# A minibinder against the mannitol-specific enzyme IIA component

## The starting design

The target is the mannitol-specific phosphotransferase enzyme IIA component from Microbacteriaceae. All structures and binding effects described here come from computation, and none is an experimental measurement.

Target sequence: MAPTLDELGRLLPDAGIAFDLDFDDRNGVIRHVGGMLVARGSVEASYIAEMLDRERAVSTYVGHGIAMPHGTLGAKDEVLAEGLAFVRLAHPVDWGGESVSVVIGIAARGRRYIALLSQLAAALLDGGRAEALLSAATPSEVRSLLAG

Starting binder: RRRRRRRKFRRLVRKTRRAIKRVEELFELSEDDDDDFFVVFFSFSRLQSLYFLLKSLLKKVKGDEELRKKIKRLMRIFTFLLYALLEFYEEAKR

This is the structural model for those sequences.
Amino acid sequence: MAPTLDELGRLLPDAGIAFDLDFDDRNGVIRHVGGMLVARGSVEASYIAEMLDRERAVSTYVGHGIAMPHGTLGAKDEVLAEGLAFVRLAHPVDWGGESVSVVIGIAARGRRYIALLSQLAAALLDGGRAEALLSAATPSEVRSLLAG
Amino acid sequence: RRRRRRRKFRRLVRKTRRAIKRVEELFELSEDDDDDFFVVFFSFSRLQSLYFLLKSLLKKVKGDEELRKKIKRLMRIFTFLLYALLEFYEEAKR
Repeated sequence: MAPTLDELGRLLPDAGIAFDLDFDDRNGVIRHVGGMLVARGSVEASYIAEMLDRERAVSTYVGHGIAMPHGTLGAKDEVLAEGLAFVRLAHPVDWGGESVSVVIGIAARGRRYIALLSQLAAALLDGGRAEALLSAATPSEVRSLLAG
Repeated sequence: RRRRRRRKFRRLVRKTRRAIKRVEELFELSEDDDDDFFVVFFSFSRLQSLYFLLKSLLKKVKGDEELRKKIKRLMRIFTFLLYALLEFYEEAKR
């Protein structure tokens, strides 16, 4: 159901995990997280605009102060490899009326689009695990909390 | 009454985990675009049914603010997934 630790080692390496970053608004957060996906080679730079468009349509807020921005499915050609980016914010950011402290950017396409979104959503069904992400101190802890 | 409603919520959480796992299993078995379309349609219908059961439960729960928060959080996850499935469906029609 949730991703395995092995999958997360590939999808979310230490370089894709950042703590205590600070932003004025959600678009700044989305651009940064999208930039992390670009830097790892998962998406082309134009994917960032798709992530902003996707958030505008229906917010990717999933509760517990967590949002999971990703591009529209129409942006599949911008996805070169699936990948994740994790940011914990130093201060909560307004996210369409919700307060967000953890942002997980997602690069995926095709069947993996639904599968990966579903796997991450399932991991966050555990409220204790979701809340622990707000205080995770290391990349290994982040991966362990997201793993099945 | 409070105990009964908390038990019903826990049952809905278990059904939700199974429904999400079933989405993953069905996509693993899917061999072509027609199969994908049916997986999406079936998955959407199942998740939508569970969403409405949660919404109905939320209307009945009063005074138990912790349970109400848990129900609302689960409903957020459904909104996230239902939209993803709808997007897949619309893209598949092209």

The 94-residue binder meets the target mainly through helices 1 and 3. Helix 1 lies along the target helix running from Arg111 to Leu125, and Asp36 in helix 2 forms a salt bridge with target Arg111. Helix 3 touches the same target helix and reaches across to the loops spanning Val58 to Leu73. Each mutant is compared with the template, meaning the best design so far.

## Along the target's Ile114–Leu125 helix

Arg17Ser has a neutral predicted effect. In helix 1, the long arginine rests against target Met1 and Leu125, whereas serine only grazes Leu125. Binder Lys21 also leaves Met1, and Glu87 leaves target Thr72. These contacts appear to contribute little, and the template keeps arginine.

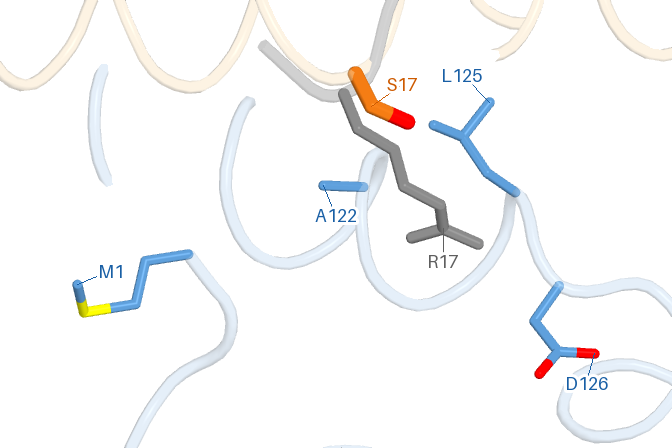
Arg17Ser near target Met1, Ala122 and Leu125, with the old side chain in gray, the new one in orange and target residues in blue. Throughout, dashed lines are the polar contacts of just the one model drawn; the text follows the consensus of the predictions, so the two can differ.

For Ile77Phe, the predicted effect is strongly negative. The helix 3 isoleucine packs against target Leu125, but the mutant yields no reliable pose. Both side chains are hydrophobic, so the likely problem is the size and shape of the ring.

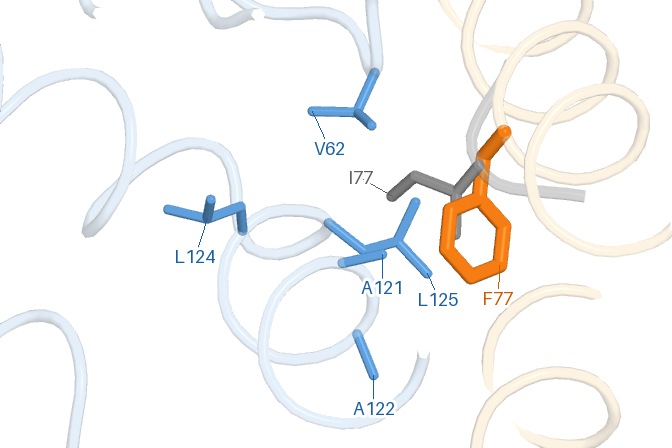
Ile77Phe among target Val62, Ala121, Leu124 and Leu125.

Val23Ile has a positive predicted effect and enters the template. This helix 1 position only brushes target Ile114 with either side chain, and the one listed change elsewhere is that binder Glu87 stops touching target Thr72. The contacts do not explain the gain, though the extra carbon may improve packing within the binder.

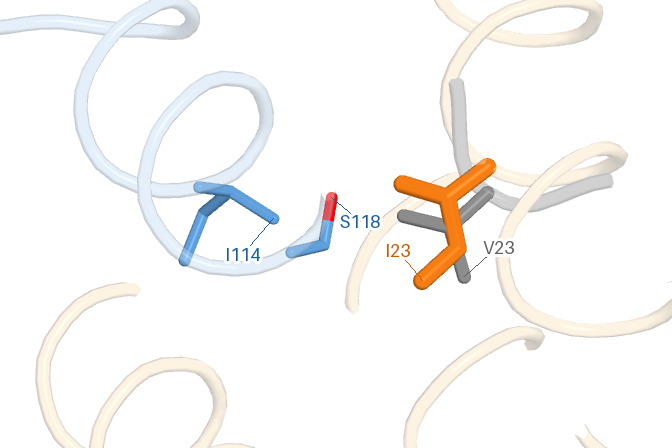
Val23Ile beside target Ile114 and Ser118.

## The pocket around binder Phe80

The predicted effect of Phe80Lys is strongly negative. The phenylalanine projects from helix 3 into a pocket lined by target Thr60, Val62, Met68, His70 and Leu117. With lysine, the binder cannot be placed with confidence, plausibly because a flexible, charged chain is a poor replacement for a ring in largely nonpolar surroundings.

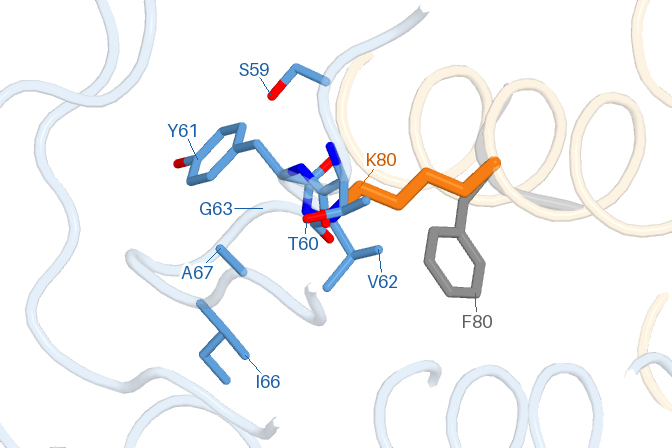
Phe80Lys laid onto the earlier design's pose, near target Thr60, Tyr61, Val62 and Gly63.

Phe80Asp likewise has a large negative predicted effect and leaves no dependable pose. Aspartate is too short to replace the ring's packing and is costly to strip of water. Since both charges fare badly, the pocket probably favors hydrophobic bulk.

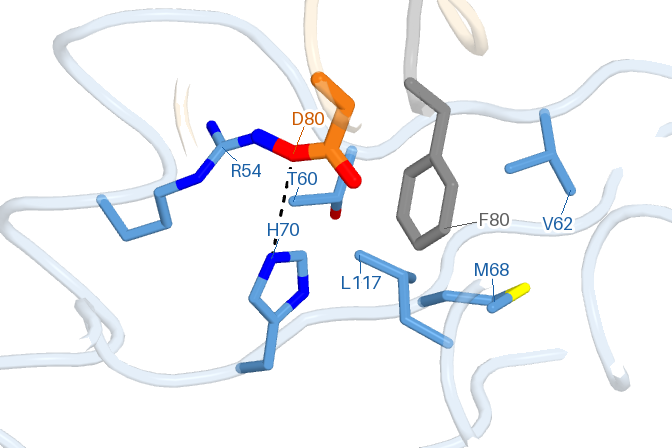
Phe80Asp with target Thr60, Val62, Met68, His70 and Leu117.

## Around target Arg111, Ile114 and the Tyr61–His64 loop

With Phe27Tyr, the predicted effect is negative. The helix 1 ring still lies against target Arg111 and Ile114, but a backbone hydrogen bond to Arg111 disappears. Binder Glu87 also loses its packing with target Tyr113, while Ile20 gains contact with target Leu125 and Phe88 with target Arg111. Accommodating the hydroxyl may shift the binder unfavorably.

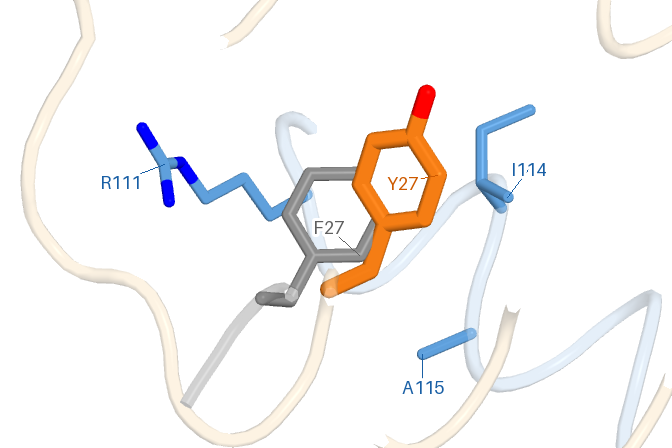
Phe27Tyr beside target Arg111, Ile114 and Ala115.

Arg73Lys also has a negative predicted effect. Both side chains reach from helix 3 to target His64, and both are positively charged, so the contacts offer no clear explanation. Charge alone evidently does not decide the result, and the shape of the polar tip may matter.

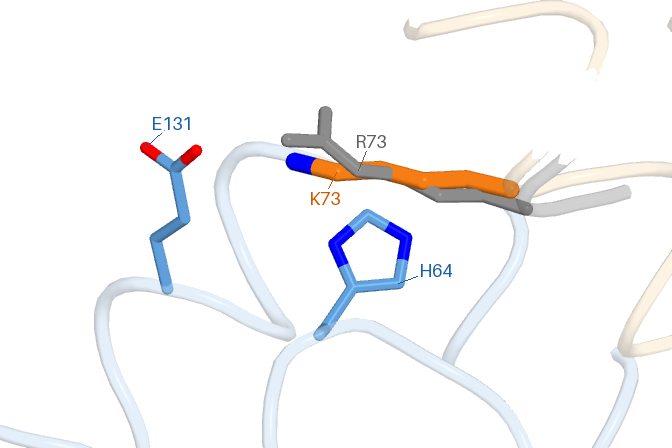
Arg73Lys near target His64 and Glu131.

Leu85Lys/Phe88Leu gives a strongly negative predicted effect. In the template, both helix 3 residues pack against target Ile114, and Phe88 also meets target Leu73. The mutant has no trustworthy pose. Adding a charge and removing a ring could each disrupt this hydrophobic cluster, but their effects cannot be separated.

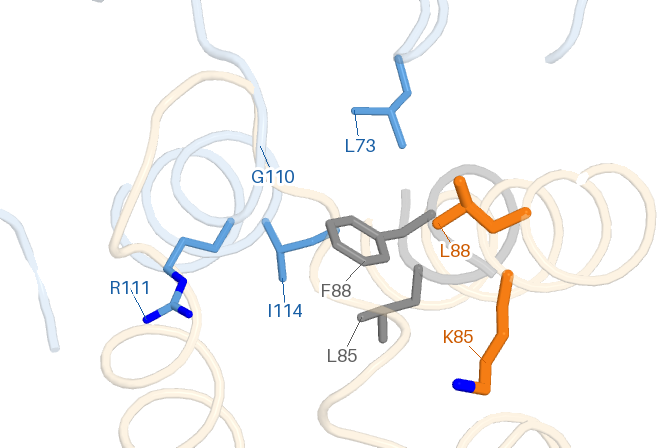
Leu85Lys/Phe88Leu laid onto the earlier design's pose, with target Leu73, Arg111 and Ile114.

For Arg17Asn/Arg76Glu, the predicted effect is negative by a wide margin. Asn17 gives up target Met1 and only skims Ala122 and Leu125. In helix 3, Arg76 lies against target Tyr61 and Val62 and forms a salt bridge with Glu98. Glu76 touches Tyr61 and Gly63, loses Val62 and brings a like charge close to Glu98. That repulsion is the likelier cause, given that serine is tolerated at position 17, although neither substitution is tested alone.

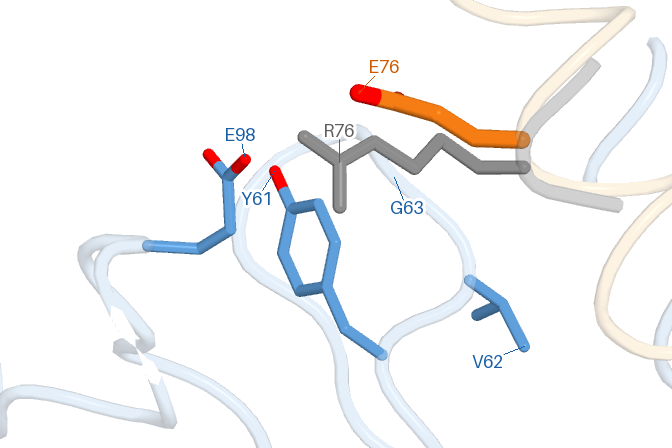
Arg76Glu near target Tyr61, Val62, Gly63 and Glu98.

Ile20Tyr/Phe88His carries a large negative predicted effect, with no well-defined pose. Binder Ile20 sits on the small target residues Ser118 and Ala122, where tyrosine may be too bulky. Histidine, meanwhile, is a more polar partner than phenylalanine for target Leu73 and Ile114. Either substitution, or both, could be responsible.

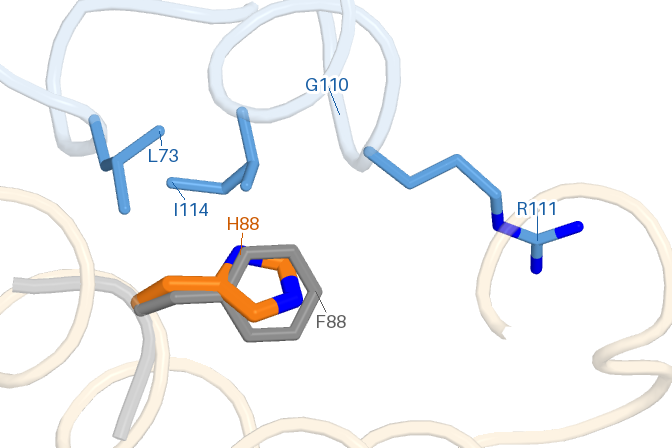
Phe88His with target Leu73, Arg111 and Ile114.

The predicted effect of Arg73Asn/Arg76His is positive, and this mutant becomes the template. Where Arg73 simply rests on target His64, Asn73 packs against Gly63 and His64 and hydrogen-bonds to both the backbone and side chain of His64. His76 keeps target Tyr61 and Val62 and adds Gly63, but gives up the Glu98 salt bridge. Binder Ile77 now reaches target Val62, while Glu24 loses a hydrogen bond to target Gln119.

The shorter side chains seem to fit this loop more closely, though the credit belongs to the pair. The salt bridge appears dispensable here, which suggests that the trouble with Glu76 goes beyond losing it.

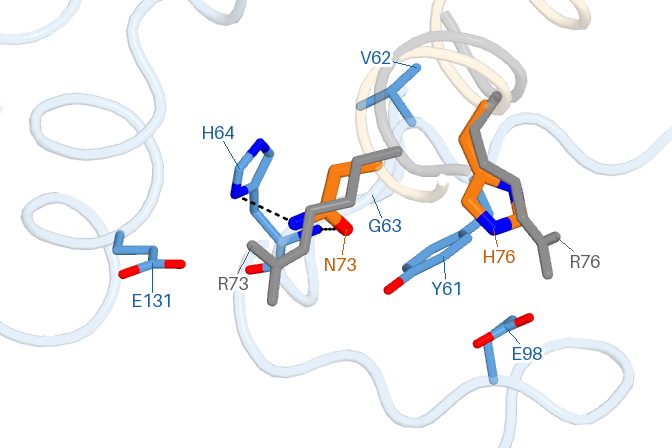
Arg73Asn/Arg76His with target Tyr61, Val62, Gly63, His64 and Glu98.

## The rim of the interface

Leu74Phe has a negative predicted effect. The helix 3 leucine scarcely reaches target Leu125, while phenylalanine packs against it. Binder Ile77 gains target Ala121, and Glu24 trades its hydrogen bond to the target Met1 backbone for one to Gln119. However, binder Thr16 loses target Leu125 and Ile20 loses Ala122, so the ring may win its contact by displacing helix 1.

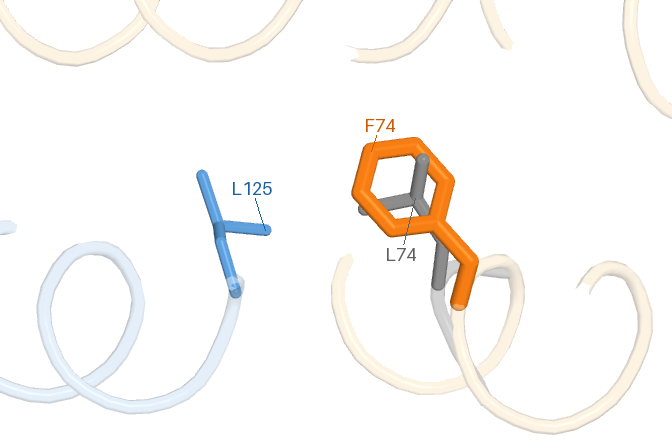
Leu74Phe beside target Leu125.

Glu24Lys is predicted to be neutral. The helix 1 glutamate's hydrogen bond to the target Met1 backbone gives way to lysine packing against Ala115 and Gln119. Binder Glu28 gains a salt bridge with target Arg112 and contact with Ala115, Leu81 shifts from target Ser118 to Leu117, and Ile77 loses target Val62. Gains and losses seem to cancel, and the template is unchanged.

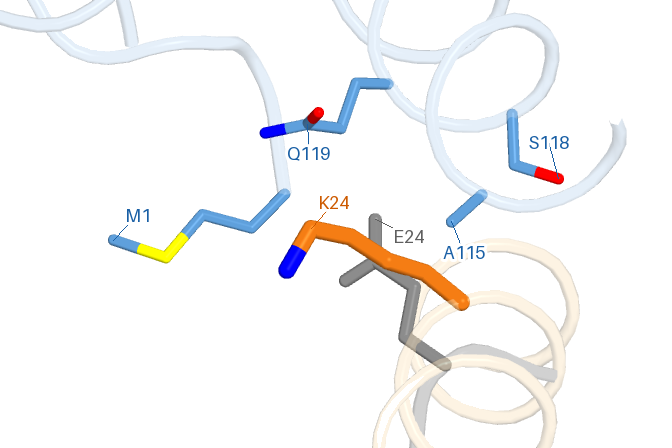
Glu24Lys among target Met1, Ala115, Ser118 and Gln119.

Phe27Met makes little predicted difference and is not carried forward. Methionine keeps target Arg111 but loses Ile114, and binder Glu24 gains a hydrogen bond to the target Gln119 backbone. Taken with the tyrosine result, this suggests that a nonpolar side chain matters more here than a ring.

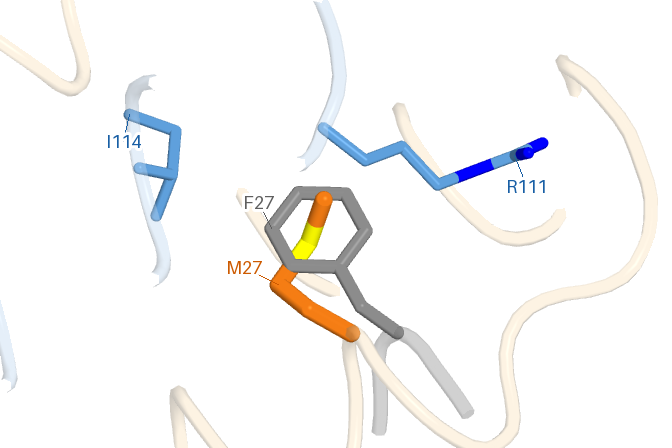
Phe27Met beside target Arg111 and Ile114.

For Thr16Ser, the predicted effect is neutral, so threonine stays. Removing the methyl group leaves this helix 1 position just brushing target Leu125, while binder Glu24 gains packing and a hydrogen bond with target Gln119. The methyl contact appears to be minor.

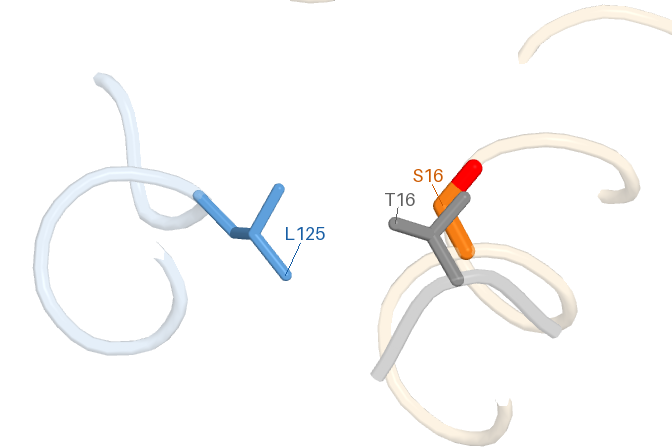
Thr16Ser beside target Leu125.

## The final design

The best design overall is Val23Ile/Arg73Asn/Arg76His. Its predicted binding is far better than that of the starting design, and its interface is modelled with confidence.

Final binder: RRRRRRRKFRRLVRKTRRAIKRIEELFELSEDDDDDFFVVFFSFSRLQSLYFLLKSLLKKVKGDEELRKKIKNLMHIFTFLLYALLEFYEEAKR

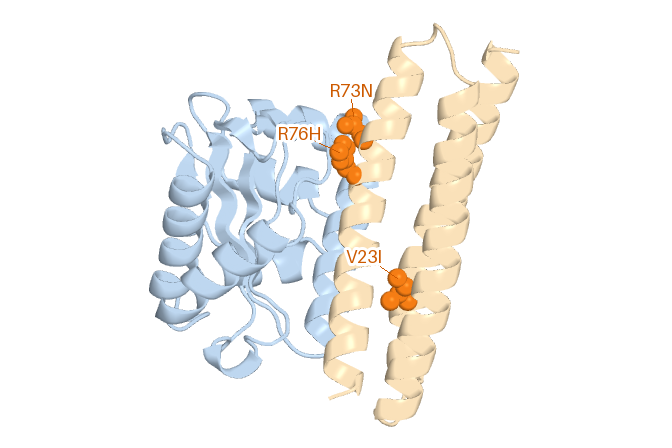
The final complex, with the target in pale blue, the binder in pale orange and the side chains that differ from the start as orange spheres.

## What the target wants from a binder

The predictions favor a hydrophobic core on helix 3, with Phe80 in the pocket formed by target Val62, Met68 and their neighbors, and a compact aliphatic residue at position 77 against target Leu125. They also support keeping binder Ile20, Leu85 and Phe88, though these are changed only in double mutants. On helix 1, isoleucine is preferred to valine at position 23, and phenylalanine or methionine suits position 27.

Against the target's Tyr61–His64 loop, the models prefer the shorter polar pair Asn73 and His76 to two arginines. The final model also has salt bridges from binder Asp36, Glu87 and Glu91 to target Arg111, Arg54 and Lys76 respectively, although their importance is untested. Binder positions 16, 17 and 24 each tolerate a single substitution.

The predictions argue against a charge at binder position 80, phenylalanine at 74 or 77, tyrosine at 27, lysine at 73 and, probably, an acidic residue at 76 facing target Glu98.